Fitting a nanobody to the surface of Q9YBD5

The surface this nanobody covered on its target, the protein with UniProt accession Q9YBD5, had three parts: an acidic helix near the C terminus, a proline-rich loop flanked by arginines, and a hydrophobic patch where another helix ran into a loop.

Target sequence: MEGEGLLVRKIRSGVVIDHIPPGRAFTMLKALGLLPPRGYRWRIAVVINAESSKLGRKDILKIEGYKPRQRDLEVLGIIAPGATFNVIEDYKVVEKVKLKLPEESQGVLRCPNPTCITRKEREKAVSKMVLVSQDPPAYRCVYCGTTVMGDEIHDLISP

Starting nanobody: EVQLVESGGGVVQPGGSLRLSCAASGFTFSEYAMSWVRQAPGKGPEWVSSIYSSGGRTLYADSVKGRFTISRDNSKNTLYLQMNSLRPEDTALYYCAKDFYPWEHFDYSSQGTLVTVSS

Folding the sequences together gives this model.
């Protein structure tokens, strides 16, 4: 709480993501499609490495005017399980969700194996990745058995 | 605008080595996995190698495993492919691409860099 308000004013509408493990704020912007140059259409406040009573250190994102998409909770839960996702309307939190690792991901996490059936357009197979470990986070492809873990999972999020 | 500029190609004898470079701009390079793709004359694109955004893990096509090494320098926004023990079948136009799986949306707008392995 103490670091949240130092340089960043309240937003009228949009999204505030709090309790982000330090170093993941830009990965979240990538996952939301908001890295530059596209992100320049949005007023985005990023607090890096703030003090956190919960985590010791945290990142915070505030994105004015952003309308959350249906898949955002899954995507951001893969990046920062345990973070707090807040939807803001008229300066008030209207929805608050604790992000978590999904037990399975269908169409969101891609398989990195180039020979996987899900990477063959002709087959039209949708990727399906299942959670096999919480700590470290790890997912396994149901089709070819390829397993990915840790921060490398973030590279597999579908745009 | 995303820009990827390949260099380092040339003519080499079988068994020789080359090191390809790819200079990246217009996006946050350190947040993306990167790949090398090649296209031999008269053939479609072939995935060669990929590297995770951190540089911690690498993937190779069976045809190049043990001979090629992909690497990256996130401080220089540069991707590399070290190619050793080159064979005539490695002759191709080499492209770098953003992401692990670029060939469905492969952009031929870059020039690539030509590698010719002549016997």
């Amino acid at each position: 709480m103490e670091g949240e308000g130092l340089l960043v004013r309240k937003i009228r509408s949009g999204v505030v993501i709090d309790h982000i493990p330090p170093g993941r704020a830009f990965t979240m912007l990538k996952a939301l499609g908001l890295l530059p140059p596209r992100g320049y259409r949005w007023r985005i406040a990023v607090v890096i490495n703030a003090e956190s009573s919960k985590l010791g250190r945290k990142d915070i994102l505030k994105i004015e005017g952003y309308k959350p998409r249906q898949r955002d909770l899954e995507v951001l839960g893969i990046i920062a399980p345990g973070a707090t996702f807040n939807v803001i309307e008229d300066y008030k939190v209207v929805e608050k969700v604790k992000l978590k690792l999904p037990e399975e991901s269908q169409g969101v996490l891609r398989c990195p194996n180039p020979t996987c059936i899900t990477r063959k357009e002709r087959e039209k197979a949708v990727s399906k990745m299942v959670l096999v470990s919480q700590d470290p986070p790890a997912y396994r492809c149901v089709y070819c058995g390829t397993t990915v873990m840790g921060d490398e999972i973030h590279d597999l999020i579908s745009p | 605008e995303v820009q990827l500029v390949e260099s380092g190609g040339g003519v080499v004898q079988p068994g020789g080595s080359l090191r390809l470079s790819c200079a990246a701009s217009g996006f946050t390079f350190s947040e993306y996995a990167m790949s090398w793709v090649r296209q031999a004359p008269g053939k479609g694109p072939e995935w060669v190698s990929s590297i995770y955004s951190s540089g911690g893990r690498t993937l190779y096509a069976d045809s190049v495993k043990g001979r090629f090494t992909i690497s990256r320098d996130n401080s220089k926004n540069t991707l590399y492919l070290q190619m050793n023990s080159l064979r005539p079948e490695d002759t191709a136009l080499y492209y770098c691409a953003k992401d692990f799986y670029p060939w469905e949306h492969f952009d031929y707008s870059s020039q690539g860099t030509l590698v010719t392995v002549s016997s």

All structures and effects on binding here are a model's predictions, presumably sensible but never measured. Residues are numbered sequentially along each chain, not by an antibody scheme.

At the start, the binder's Ala33, Tyr52, Ser53 and Arg57 held the acidic helix at Glu152 and Asp155, while its Phe100 lay against Leu156. Its Trp47 and Leu59 met the loop prolines, Asp99 paired with target Arg110, and Tyr101 and Trp103 rested on target Arg119. A script then made edits, each time to the best design so far, the current lead.

The first candidate, p.Glu31Asp + p.Pro102Ser + p.His105Lys, underperformed the start in silico. Binder Glu31 had lain against target Phe26, Lys30 and Leu35 and hydrogen-bonded to Thr27, whereas the other edited residues had no stable partners. Afterwards the binder could not be placed reliably. Aspartate's shorter reach may have mattered, but that edit was not tested alone.

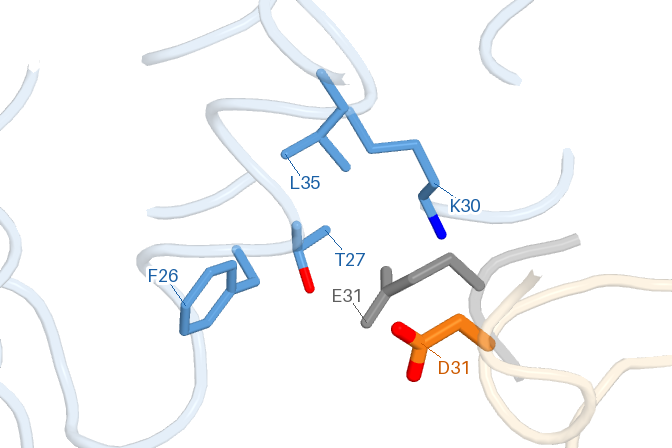
The p.Glu31Asp edit, with the old side chain in gray, the new one in orange, and target Phe26, Thr27, Lys30 and Leu35 in blue. Only one of the repeated predictions is pictured each time, with dashes for its possible hydrogen bonds; the description keeps to bonds found in a majority of the models.

With p.Tyr101Gln + p.Trp103Tyr, predicted affinity decreased sharply. Both original rings had rested on target Arg119, and the edited binder had no convincing placement. Aromatic faces suit arginine's flat, charged end, so removing one ring and shrinking the other plausibly took away that support.

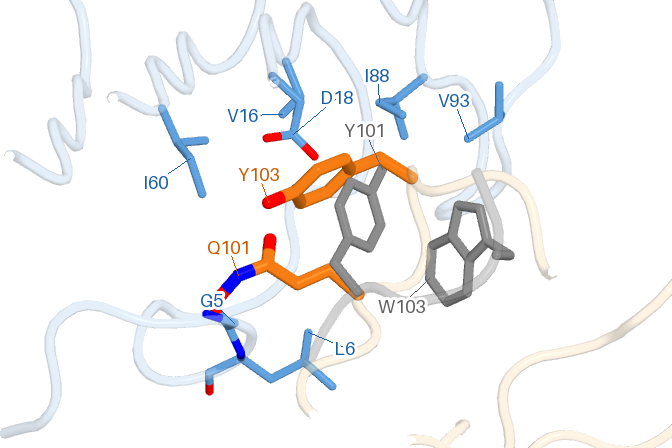
The p.Tyr101Gln + p.Trp103Tyr edits, with the old binder overlaid on the new pose near target Leu6, Val16, Asp18 and Ile60.

The pair p.Phe100Ser + p.Tyr101Trp was predicted to impair binding severely. Phe100 had covered target Leu156 and Tyr101 had met Arg119, but now the binder's position was uncertain. Serine offers little hydrophobic surface and tryptophan needs more room than tyrosine, so either could have been responsible.

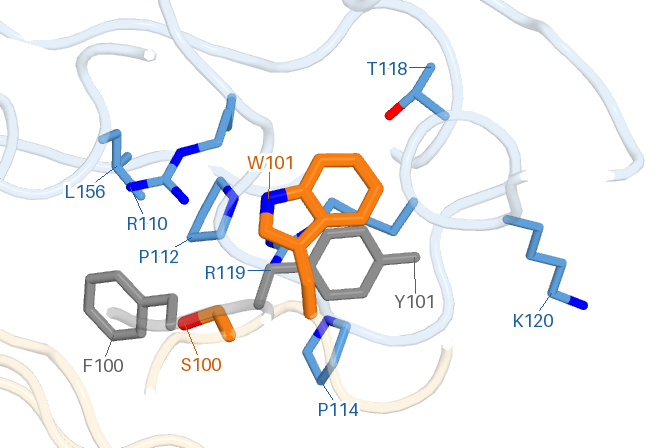
The p.Phe100Ser + p.Tyr101Trp edits among target residues including Arg110, Pro112, Arg119 and Leu156.

Next, p.Thr28Ile + p.Pro102Ala + p.His105Lys outperformed the start in silico and became the current lead. Thr28 had only grazed target Leu35, while isoleucine settled against it, a natural hydrophobic pairing. Positions 102 and 105 still lacked stable contacts. Elsewhere, binder Tyr52 reached Val148, and Arg57 and Tyr101 hydrogen-bonded to the target backbone at Thr147 and Arg110 respectively, although Asp99 lost its salt bridge. No single edit could be credited.

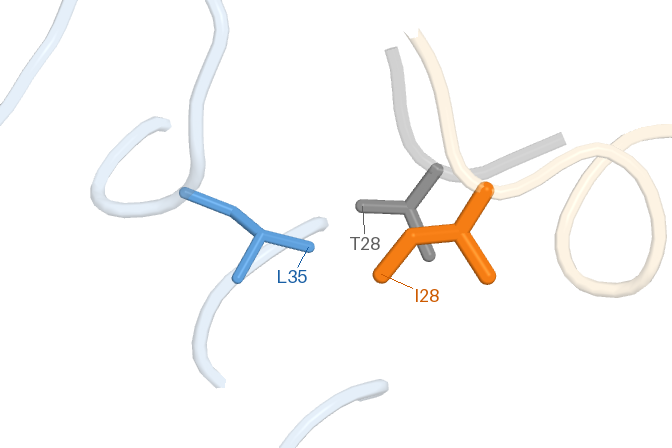
The p.Thr28Ile edit beside target Leu35.

Predicted affinity decreased with p.Ala102Val, so alanine stayed. Valine brushed target Arg119 and the Asp99 salt bridge returned, but the binder lost the contacts of Tyr52 with Val148, Arg57 with Thr147 and Phe100 with Pro112. The branched side chain may have shifted its loop, with effects well beyond its neighbours.

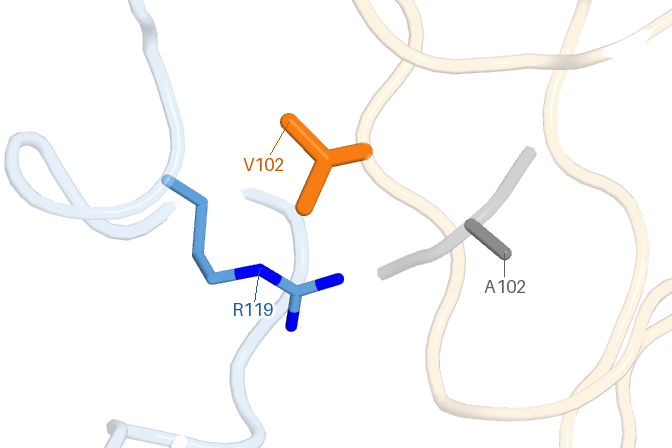
The p.Ala102Val edit near target Arg119, with the old binder overlaid on the new pose.

The candidate p.Ile28Trp + p.Ala102Asn + p.Phe106His + p.Tyr108Arg was predicted to improve binding and took over as the current lead. Where isoleucine had met only target Leu35, tryptophan spread across Phe26, Leu35 and Pro36. Asn102 skimmed Arg119, and positions 106 and 108 had no lasting partners before or after. Among other shifts, binder Asp99 regained Arg110 and Phe100 left Pro112. A broad ring on a hydrophobic patch is an appealing explanation, though the edits were not separated.

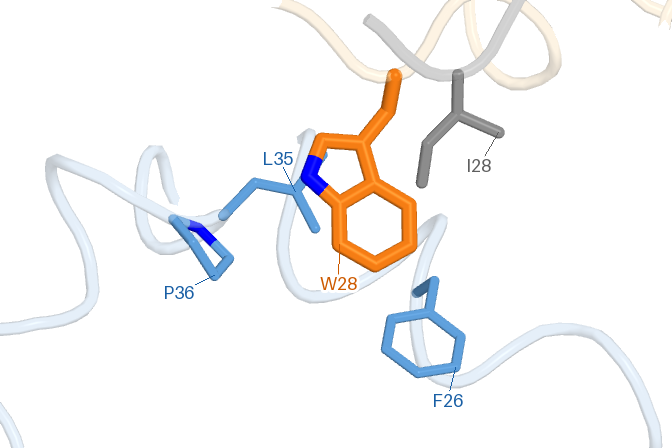
The p.Ile28Trp edit with target Phe26, Leu35 and Pro36.

For p.Ser53His + p.Phe100Lys, the result was a large decrease in predicted affinity. Ser53 had hydrogen-bonded to target Asp155 through both backbone and side chain, and Phe100 had lain against Asp155 and Leu156. No dependable pose remained. Lysine might seem suited to an acidic helix, but any attraction apparently could not offset the lost ring, the bulkier residue at 53, or both.

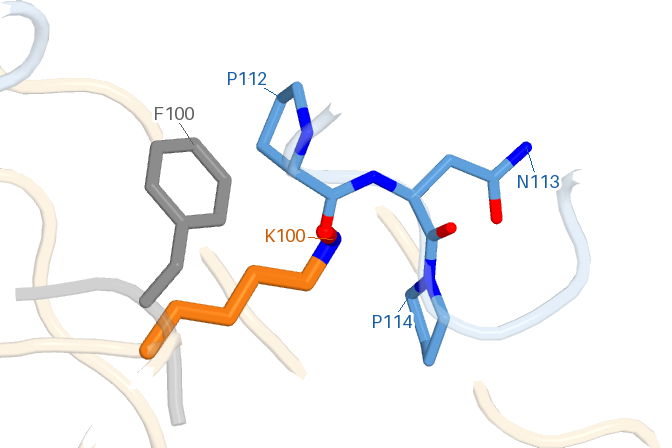
The p.Phe100Lys edit near target Pro112, Asn113 and Pro114, with the old binder overlaid on the new pose.

Predicted affinity increased with p.Gly55Ser + p.Asn102Ser, and both edits were carried forward. Glycine had made no stable contact, whereas Ser55 nestled against target Glu152 and hydrogen-bonded to it, as a hydroxyl readily does with a carboxylate. Ser102 gave up the faint touch on Arg119. Binder Phe100 recovered Pro112 and a backbone bond to Arg119, and Ala33 gained a backbone bond to Asp155, while losses included the Asp99 salt bridge. The benefit could have come from either edited loop.

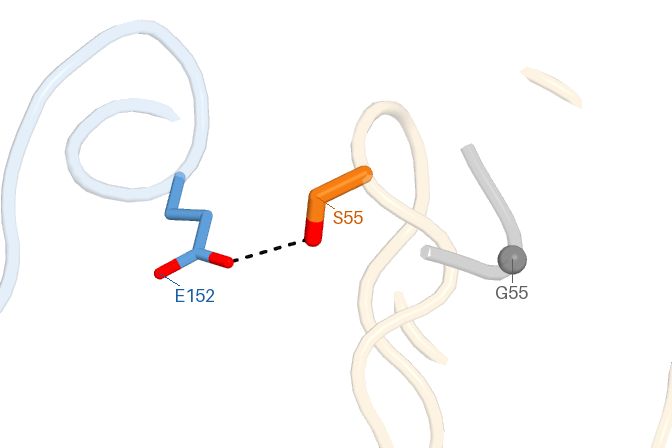
The p.Gly55Ser edit beside target Glu152, with the old binder overlaid on the new pose.

On its own, p.Ser53Lys underperformed the current lead by a wide margin in silico. Lysine kept the backbone hydrogen bond to target Asp155 and lay against that residue, but serine's side-chain bond vanished, as did the backbone bond from binder Ala33. This site seemed to value a small, precisely placed hydroxyl above a complementary charge on a long chain.

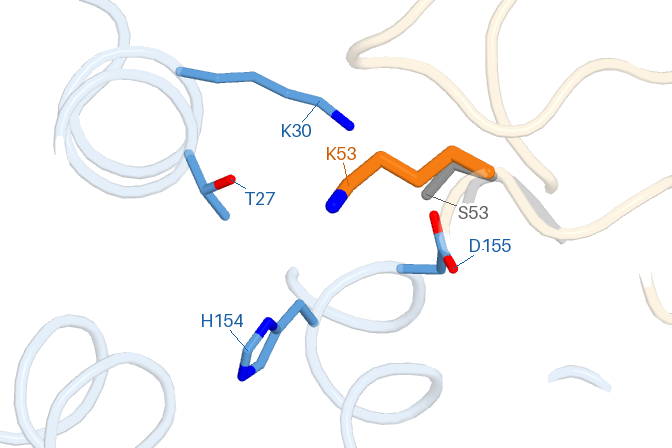
The p.Ser53Lys edit with target Thr27, Lys30, His154 and Asp155.

The combination p.Gly26Glu + p.Ser55Gly left predicted affinity about the same and was not kept. Position 26, previously without a partner, just reached target Pro37, while position 55 lost its hold on Glu152. Binder Trp28 gained packing and a hydrogen bond at Pro36, and Leu59 closed onto Pro112. Either those gains compensated, or the Ser55 bond was worth little.

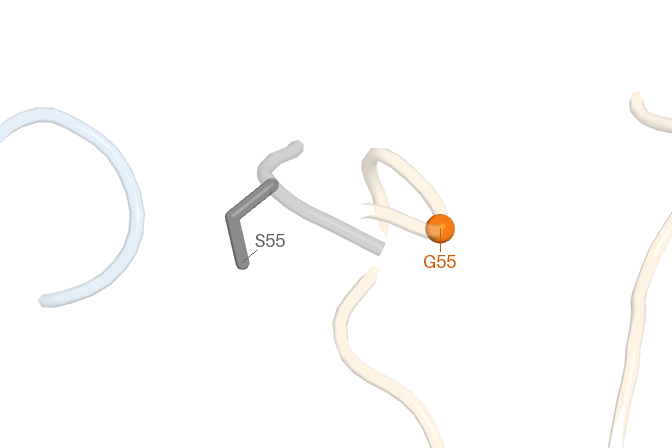
The p.Ser55Gly edit, with the old binder overlaid on the new pose and no target residue close enough to draw.

With p.Phe27Tyr + p.Leu59Met, the design roughly matched the current lead in silico and did not replace it. Neither ring at 27 engaged the target steadily. Methionine pressed against target Pro112, which leucine had only brushed in the current lead. Binder Arg57 bonded to the Thr147 backbone but lost packing on Glu152, Trp28 left Leu35, and Lys105 approached the like-charged Arg110. Gains and losses may have cancelled.

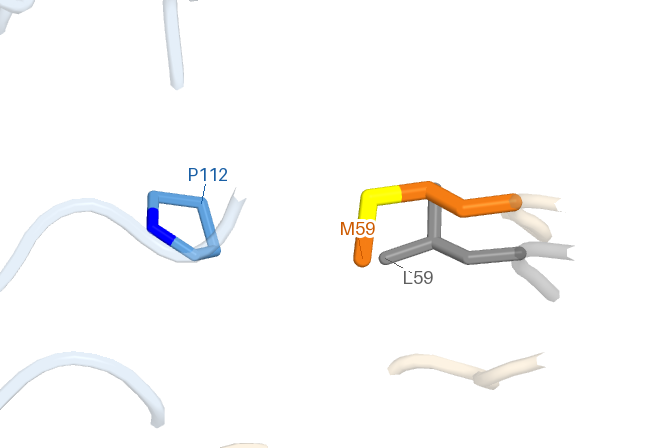
The p.Leu59Met edit beside target Pro112.

Taken alone, p.Leu59Met was predicted to improve binding, and it entered the current lead. Methionine again turned a glancing contact with target Pro112 into close packing, and Arg57 again bonded to Thr147, this time without the losses. Its longer, flexible side chain probably reached the proline ring more easily. The comparison also suggested that Tyr27 had masked the benefit.

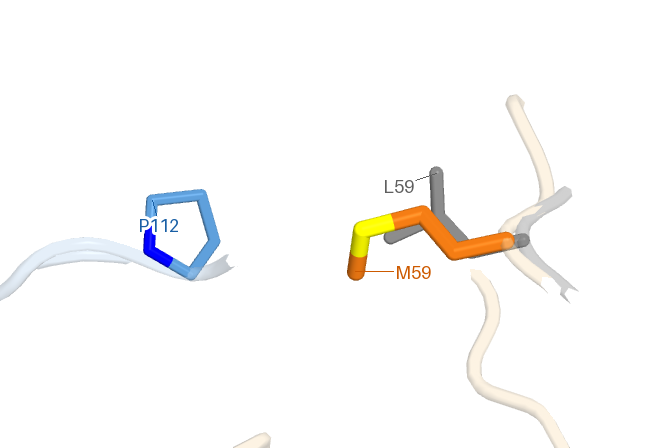
The p.Leu59Met edit and target Pro112.

The candidate p.Lys98Arg + p.Arg108Lys greatly underperformed in silico. Neither position had a steady target contact before or after, and both kept their charge. Yet binder Phe100 lost its packing on Pro112 and Asp155, and Arg57 lost Thr147, despite new contacts elsewhere. Direct contacts did not explain this result, though a change at the base of the binding loop may have repositioned it.

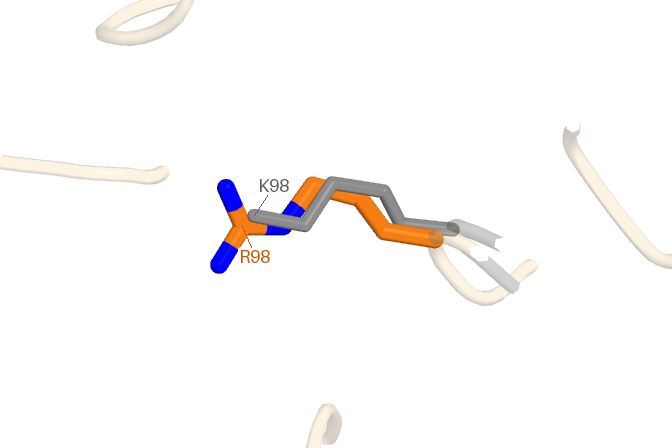
The p.Lys98Arg edit, with no target residue close enough to draw.

Predicted affinity was essentially unchanged by p.Ser54Thr, so serine remained. It had lightly touched target Asp151, Glu152 and Asp155, while threonine formed a hydrogen bond to Asp151. Such a bond can merely replace one to water, which may be why it brought no clear gain.

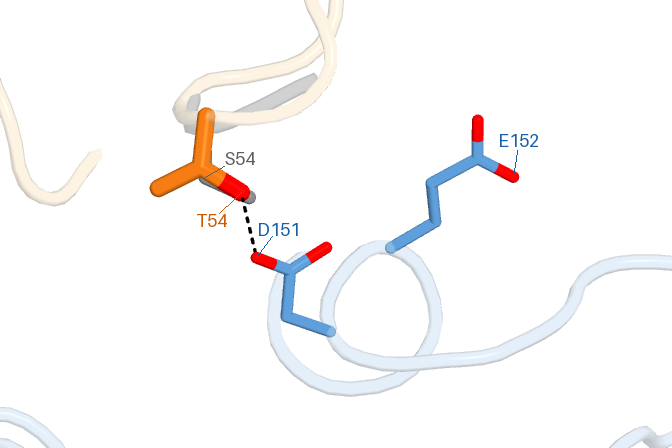
The p.Ser54Thr edit with target Asp151 and Glu152.

Together, p.Ser53Ile + p.Met59Leu were predicted to impair binding greatly. Ser53 had bonded to target Asp155 and Met59 had covered Pro112, but the edited binder found no trustworthy placement. Restoring leucine alone would simply have recreated the previous lead, so the loss of the pose pointed to Ile53, which is bulkier than serine and has no hydroxyl.

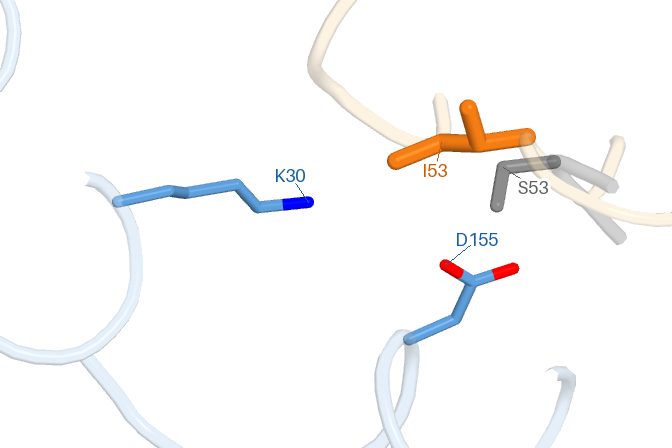
The p.Ser53Ile edit with target Lys30 and Asp155.

The pair p.Ser54Asn + p.Arg108Trp performed on a par with the current lead in silico and was set aside. Like serine, Asn54 only skirted the acidic helix, now at target Asp151 and His154. Position 108 still had no stable partner. A new bond from binder Trp28 to the Pro36 backbone made no evident difference.

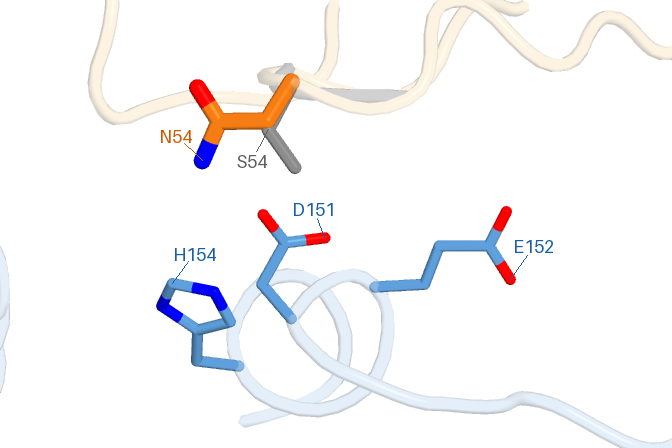
The p.Ser54Asn edit with target Asp151, Glu152 and His154.

With p.Ser55Gly + p.Arg108Leu, predicted binding held about level, and the current lead stood. Glycine gave up the bond to target Glu152, and leucine, like arginine before it, made no lasting contact. Binder Tyr52 gained Val148 while Lys105 drew near Arg110. Once more Ser55 looked dispensable, at least alongside another edit.

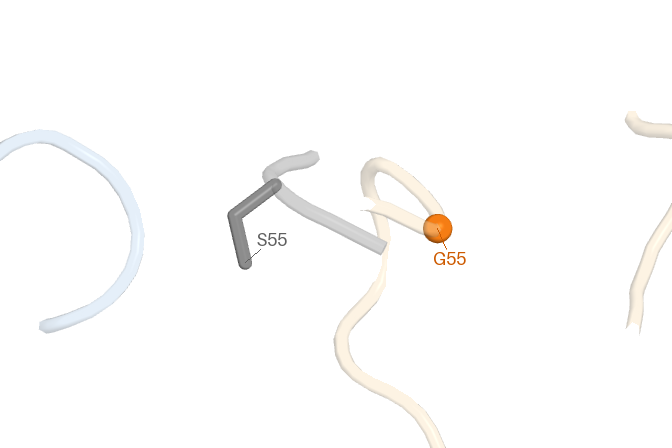
The p.Ser55Gly edit, with the old binder overlaid on the new pose and no target residue within drawing range.

The best design overall was the one produced by p.Leu59Met alone. It far outperformed the start in silico, had a confidently predicted interface, and differed from the start by p.Thr28Trp + p.Gly55Ser + p.Leu59Met + p.Pro102Ser + p.His105Lys + p.Phe106His + p.Tyr108Arg.

Final nanobody: EVQLVESGGGVVQPGGSLRLSCAASGFWFSEYAMSWVRQAPGKGPEWVSSIYSSSGRTMYADSVKGRFTISRDNSKNTLYLQMNSLRPEDTALYYCAKDFYSWEKHDRSSQGTLVTVSS

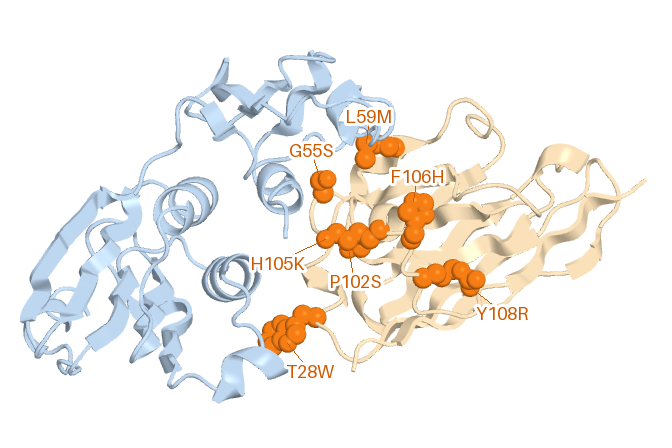
The final complex, with the target in pale blue, the binder in pale orange, and side chains that differ from the start as orange spheres.

Along the target's acidic helix, the predictions favored a small hydrogen-bonding serine at binder position 53 facing Asp155, supported by Ala33 and Tyr52, with Arg57 forming a salt bridge to Glu152. Positions 54 and 55 were more forgiving. On the target's nonpolar surfaces they favored broad or long side chains: Trp28 on Phe26 and Leu35, Trp47 on Pro114 and, best isolated as a gain, Met59 on Pro112. Around target Arg110 and Arg119, the preferred binder offered aromatic Phe100 and Tyr101, with acidic Glu104 pairing with both arginines. Its Glu31 and Tyr32 held the helix bearing Thr27 and Lys30.

The predictions argued against larger residues at binder position 53, even a positively charged one, and against valine at 102. They also favored leaving Glu31, Lys98, Phe100, Tyr101 and Trp103 alone, although that evidence came only from combined edits.